# Fitting a minibinder to a Cryobacterium DNA-binding protein

A binder at this site had to cover oily tryptophan and leucine side chains while also accommodating nearby charges and the polar backbone of a loop. The target was a DNA-binding protein from Cryobacterium, or possibly one domain of it, and the binder was a 72-residue miniprotein. All structures and outcomes described here are a model's predictions, plausible but untested by experiment.

Target sequence: MQATQDAWVRIEVEFGLLTSSQVAEVLGAKPSNRMLASRKHAAHLIAGLIRRNAVLYPGFQFDRVHGTILPLMARLIGLAVANGWTEHDLLLWLCGPTTSFEEEDRPVDHFHDPDSVIAAATNEFETQW

Starting binder: MRSKYSKRFYYLLGRIYYHEVAKEMGVPAKFEKKDIEMLMELAEKMIENNLSEEELYEVAKEVLTKRLKELQ

Predicted structure:
């Protein structure tokens, strides 16, 4: 298994990778409304990755209690775009350790404190490459 | 010939493997300057097609395992 594929498998196992039908269901729409996910993705409201000839959406982006996309995602994608980060770069960053947290744990583990995630993203995304 | 993925992409991939090695060894995943420099060097080799994705995982695991053992 290639290293990139293994990273995506890890995300799938821990968080799920949702299809367009599954995103529609999470957001309170009919599963047949597959265009809902693609419109949110095109609007930079969720991030996706390509597997098995489809765009799939990591599950950590959604609030299942309220049937919404986390507002944090639009903020993160906006920062990523402004700094030349791809959505794949963003997804890997969210799921890997970072020096921006004292425990060097993952940004996704701090989603309960979205301002701290944005502060970390601002600091790291503006780093020169 | 360069990889179609960015240097940043491969650096972030290496950080994930650093975390996996630290977790397997039961130690905190703390980055030092030389860890960051190593992961950036590996990412550059990836972008230059001098290192495969399979090799990236194994090299990162071997180097970090050795370093973590030296701290014990």

The binder's first helix made most of the initial contacts, helped by a loop and the other two helices. Each mutant was made from the current lead, the best design up to that point, and compared with it. Replacements always refer to binder residues.

## Along the first helix

The first replacement, Glu20→Asp, shortened a side chain that formed a salt bridge with target Arg10. The predicted effect was positive, and this mutant became the current lead. Asp20 kept the bridge, while binder Arg15 gained hydrogen bonds to the backbone of target Trp93 and Gly96 and lost its pairing with Glu124. The shorter acid may have let the helix settle differently.

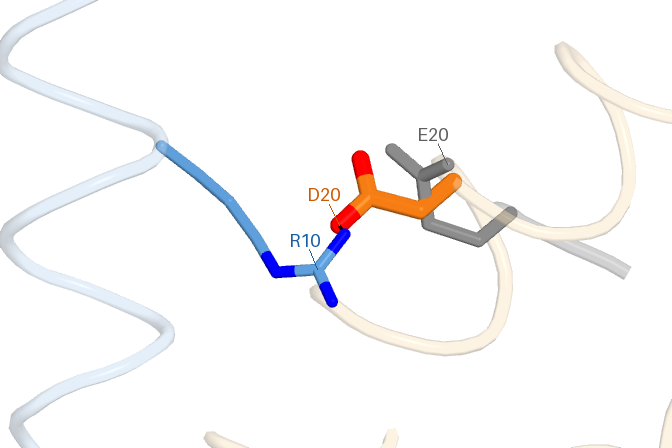
Glu20→Asp beside target Arg10, with the old side chain gray, the new one orange and target residues blue, as in all close-ups. Each close-up shows one of several predicted models, with close polar atoms joined by dashes; the text goes by what most predictions agree on, which may be fewer bonds.

Phe9→Lys, Leu12→Gln and Ile16→Val came together. Phe9 had touched target Thr4 and Leu92, Leu12 had rested on Trp85, Asp89, Leu92 and Trp93, and Ile16 had met Leu92 and Cys95. The combination was predicted to weaken binding. Lys9 hydrogen-bonded to Thr4 but left Leu92, Gln12 lost Asp89, and Val16 kept the same partners. Polar groups probably suited this oily patch poorly, though no replacement was tested alone.

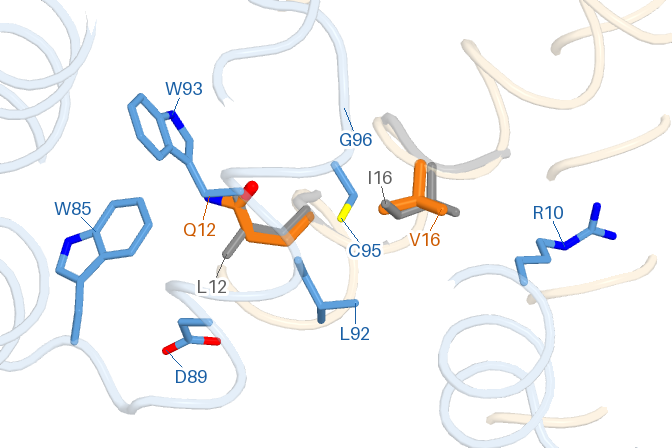
Leu12→Gln and Ile16→Val near target Trp85, Leu92, Trp93 and Cys95.

The next mutant combined Arg15→Tyr, Tyr18→Phe and Tyr57→Met. Arg15 had hydrogen-bonded to the backbone of target Trp93, Gly96 and Pro97, Tyr18 had leaned on Pro97, and Tyr57 had grazed Asp6 and Arg10. The predicted effect was strongly negative. The binder shifted, and Tyr15 lay against Pro97 and Thr98 without those hydrogen bonds, while Phe18 and Met57 found no lasting partners. Any of these changes could have contributed.

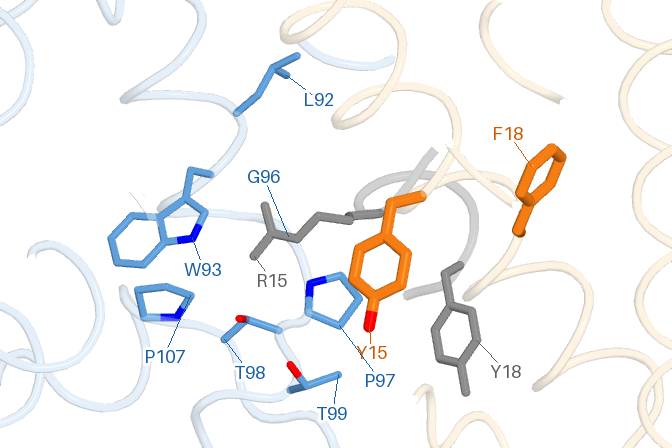
Arg15→Tyr and Tyr18→Phe near target Trp93, Gly96, Pro97 and Thr98.

Arg15→His was tried with Arg8→Gln and Glu53→Ile. Besides the Arg15 backbone bonds, this involved Arg8's salt bridge to target Asp89 and Glu53's contacts with Gln2 and Asp6. These replacements were predicted to diminish binding. In a shifted pose, His15 bonded to the Pro97 backbone and Glu104, Gln8 kept its neighbors but lacked the salt bridge, and Ile53 only brushed Thr4. The loss of several polar anchors at once was a plausible cause.

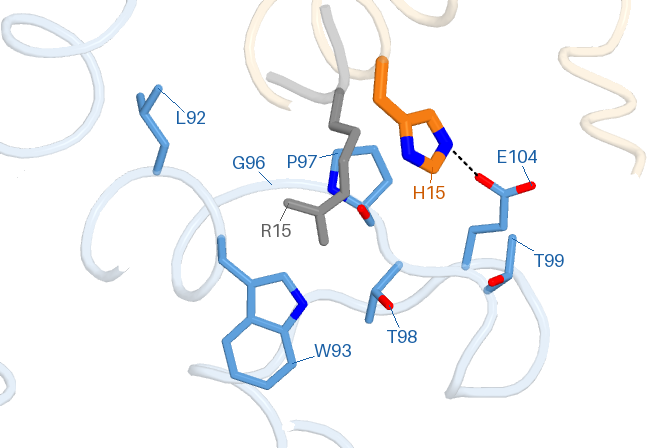
Arg15→His near target Pro97 and Glu104.

## The edges of the interface

Tyr5→Phe removed the hydroxyl from a loop residue touching target Ala3. Binding was predicted to weaken. Phe5 touched Thr4 instead, a small move that did not clearly explain the result.

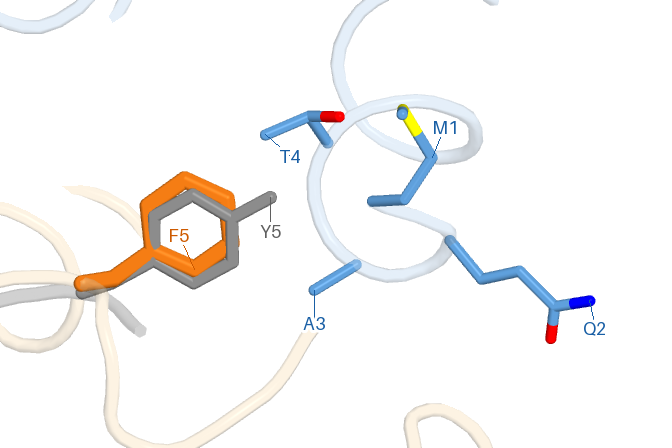
Tyr5→Phe beside target Ala3 and Thr4.

Asp20→Trp put a large ring in place of the acid paired with target Arg10. Predicted binding stayed about the same, and the current lead was retained. Trp20 lay against Ala7 and Arg10, while binder Glu24 took over the salt bridge, which may have compensated for the missing charge.

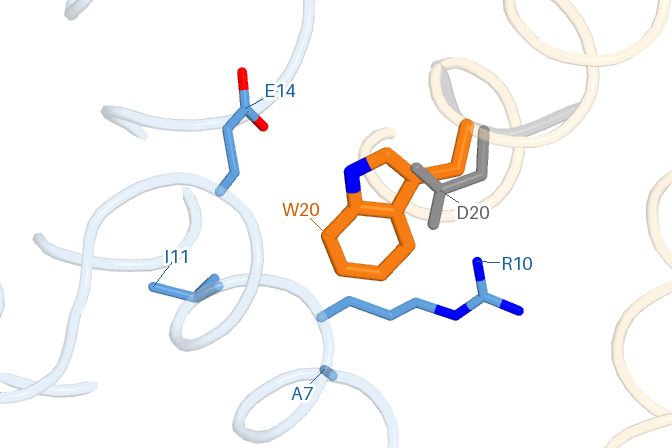
Asp20→Trp near target Ala7 and Arg10.

Tyr11→Ile replaced the aromatic ring resting on target Trp129. This was predicted to diminish binding sharply. Ile11 still reached Trp129, but binder Arg15 lost contact with Trp93. A branched side chain probably matched the flat tryptophan less well than a ring did.

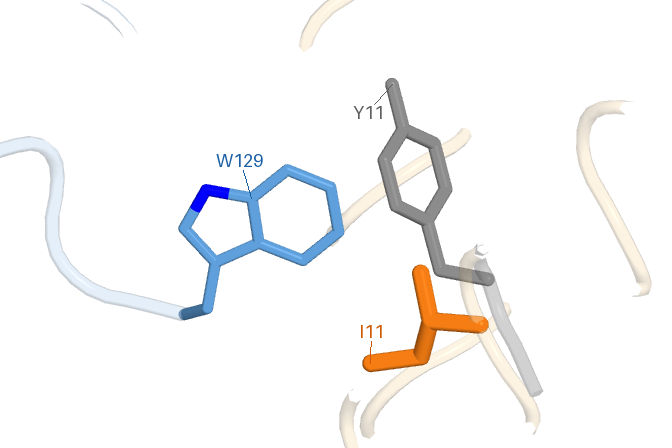
Tyr11→Ile beside target Trp129.

Tyr11→Asp exchanged the same ring on target Trp129 for a small acid. Here the predicted effect was negative. Asp11 made no persistent contact, and binder Arg8 lost Trp129 too. Both mutants suggested a preference for an aromatic residue, although the contacts did not explain why isoleucine fared worse.

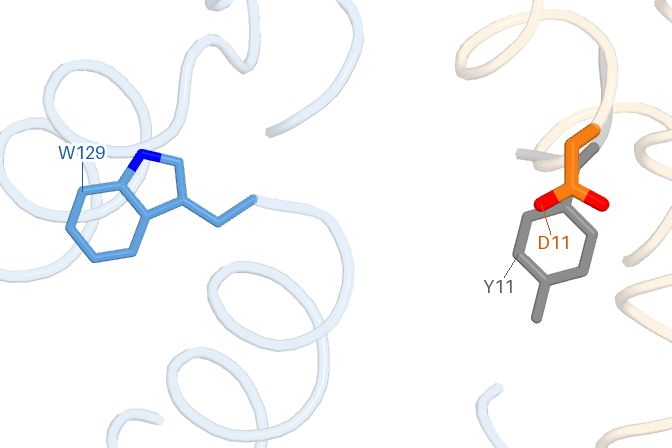
Tyr11→Asp near target Trp129.

## Charges around the binder's helices

His19→Asp, Tyr57→Glu and Leu68→Phe were made together. His19 had hydrogen-bonded to target Arg106, Tyr57 had lightly touched Asp6 and Arg10, and Leu68 had no regular target contact. The trio was predicted to boost binding, and all three were carried forward. Neither Asp19 nor Phe68 held a target contact, and Glu57 sat near the like-charged Asp6. Elsewhere, binder Leu13 gained target Thr4 and Leu92, and Arg15 bonded to the Leu92 backbone. The benefit may have been indirect and could not be assigned to any one replacement.

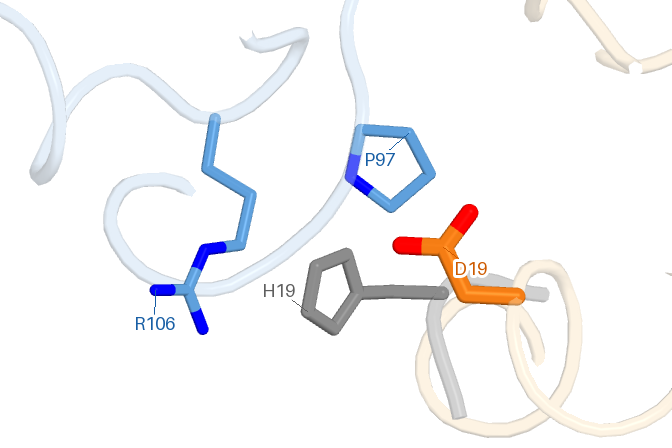
His19→Asp near target Pro97 and Arg106.

Glu37→Arg reversed a charge on the second helix, at a position with no stable target contact. The model predicted weaker binding. Arg37 found no partner either, while binder Arg15 lost its bond to target Leu92 and Tyr17 its bond to Asp6. An effect on the binder's own shape or overall charge was possible, but the cause remained unclear.

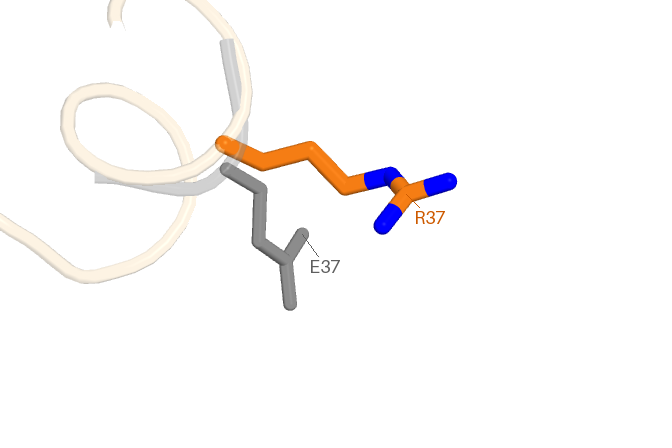
Glu37→Arg, with no target residue close enough to be drawn.

## The central patch and its neighbors

Leu13→Met changed a side chain nestled against target Ala3, Thr4 and Leu92. The predicted effect was neutral, so leucine stayed. Met13 kept Ala3 and Leu92 and traded Thr4 for Ala7, suggesting that either hydrophobic chain could fill this space.

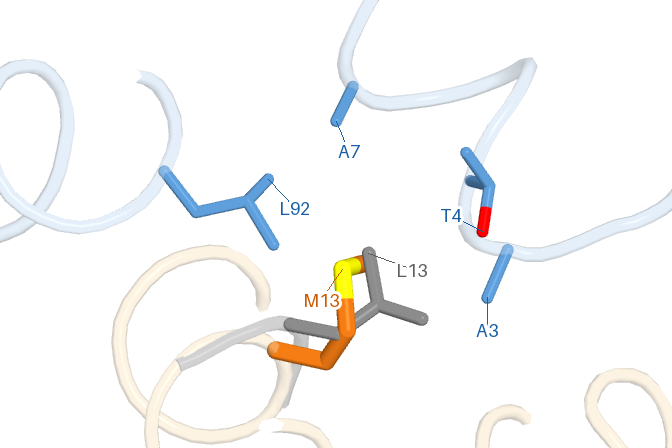
Leu13→Met among target Ala3, Thr4, Ala7 and Leu92.

Another mutant carried Arg15→Met, Met40→Tyr and Glu53→His. Arg15 had bonded to the target backbone at Leu92, Trp93, Gly96 and Pro97, Met40 had touched Trp129, and Glu53 had hydrogen-bonded to Ala3 and Thr4. Together they were predicted to weaken binding greatly. The binder moved, leaving Met15 with only Pro97, Tyr40 still on Trp129, and His53 against Met1, Ala3 and Asp6. Losing Glu53's hold on the start of the target chain may have mattered, but it was not tested separately.

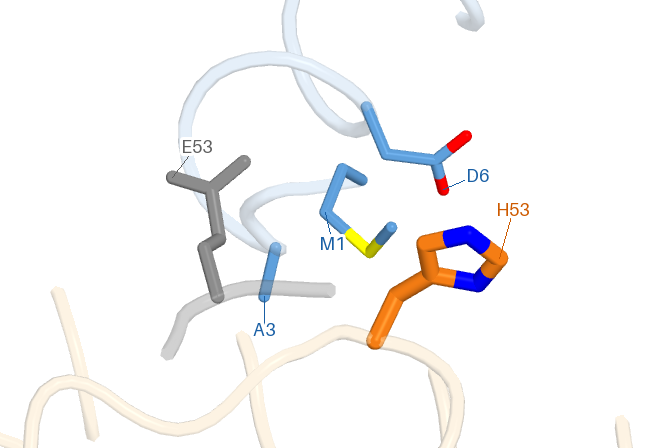
Glu53→His near target Met1, Ala3 and Asp6, with the old binder laid onto the new pose.

Arg15→Leu, made alone, removed the side chain that formed those backbone bonds between target Leu92 and Pro97. Predicted binding hardly changed, and arginine was kept. Leu15 touched only Pro97, while binder Asp19 gained a salt bridge with target Arg10, perhaps offsetting the loss. Despite its many contacts, arginine was dispensable here, so its removal could not simply be blamed for the earlier combined mutants.

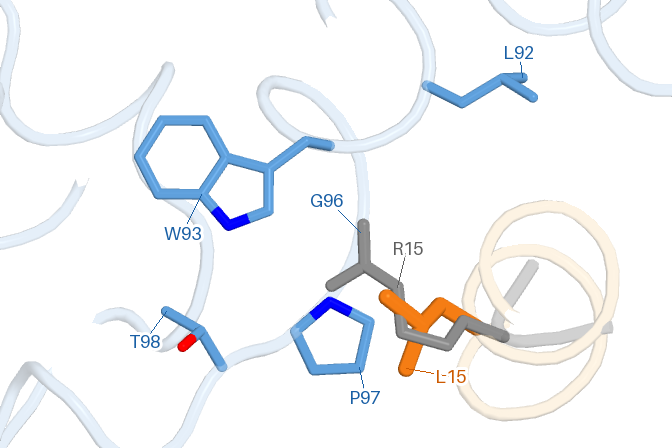
Arg15→Leu near target Trp93, Gly96 and Pro97.

Glu24→Ala trimmed a first-helix residue that had no consistent target partner. It was predicted to strengthen binding, and the mutant became the current lead. Ala24 made no contact, and a few interactions elsewhere disappeared, so the interface offered no explanation. Alanine's preference for helices, or the removal of a negative charge, might have helped.

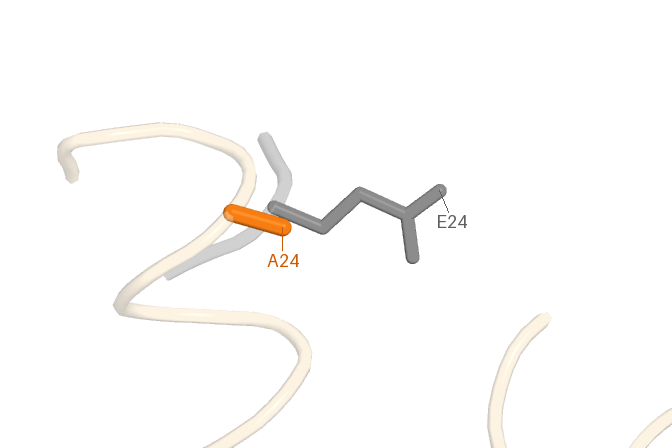
Glu24→Ala, with no target residue near enough to be shown.

Arg8→Met, Leu13→Lys and Glu54→Ile were introduced as a set. Arg8 had engaged target Gly84, Trp85 and Asp89, Leu13 had covered Ala3, Thr4 and Leu92, and Glu54 had hydrogen-bonded to Gln2. The predicted effect was severely negative. No reliable binding arrangement emerged, so new contacts could not be assigned. Removing a salt bridge and a hydrogen bond while placing a charge against Leu92 may have been too disruptive in combination.

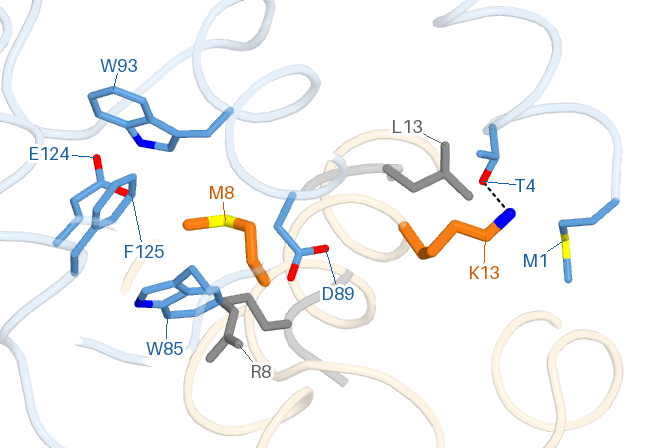
Arg8→Met and Leu13→Lys with target Thr4, Trp85, Asp89 and Trp93.

Phe9→Tyr added a hydroxyl to the ring lying against target His88 and Leu92. This replacement was predicted to diminish binding. Tyr9 kept Leu92 and hydrogen-bonded to target Trp8 but lost His88, while binder Leu13 lost Ala3 and Thr4. Accommodating the polar group probably cost more in packing than the new bond returned.

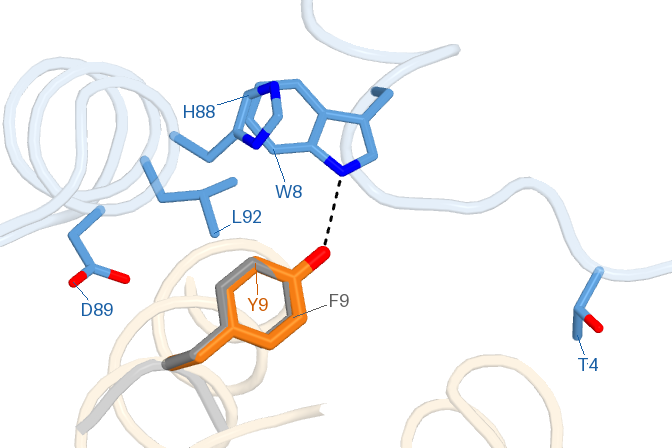
Phe9→Tyr near target Trp8, His88 and Leu92.

## The binder and its site

The best design was the Glu24→Ala mutant, which also carried Glu20→Asp, His19→Asp, Tyr57→Glu and Leu68→Phe. It was predicted to bind far better than the starting design, with a confidently modelled interface.

Final binder: MRSKYSKRFYYLLGRIYYDDVAKAMGVPAKFEKKDIEMLMELAEKMIENNLSEEELEEVAKEVLTKRFKELQ

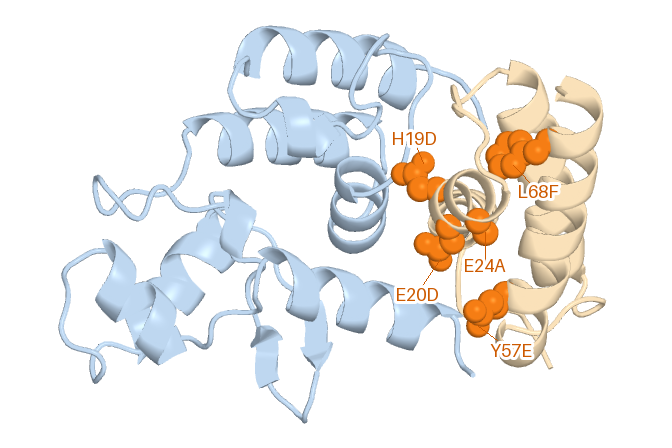
The whole final complex, with the target pale blue, the binder pale orange and side chains that differ from the start as orange spheres.

The predictions favored a hydrophobic face on the binder's first helix: Phe9 against target His88 and Leu92, Leu12 against Trp85, Leu92 and Trp93, and leucine or methionine at position 13. They also favored an aromatic residue at binder position 11, facing target Trp129. Around this core, binder Arg8 paired with target Asp89, and binder Glu53 and Glu54 hydrogen-bonded to the start of the target chain, although these residues were only changed in combinations.

Opposite target Arg10, binder position 20 did better with aspartate than glutamate and tolerated tryptophan while Glu24 was present. Position 15 accepted arginine or leucine beside target Pro97. Away from direct contact, alanine was preferred to glutamate at binder position 24. The predictions argued against polar groups on the hydrophobic face, loss of the Tyr11 ring or the Tyr5 hydroxyl, arginine at position 37, and the removal of several polar anchors together.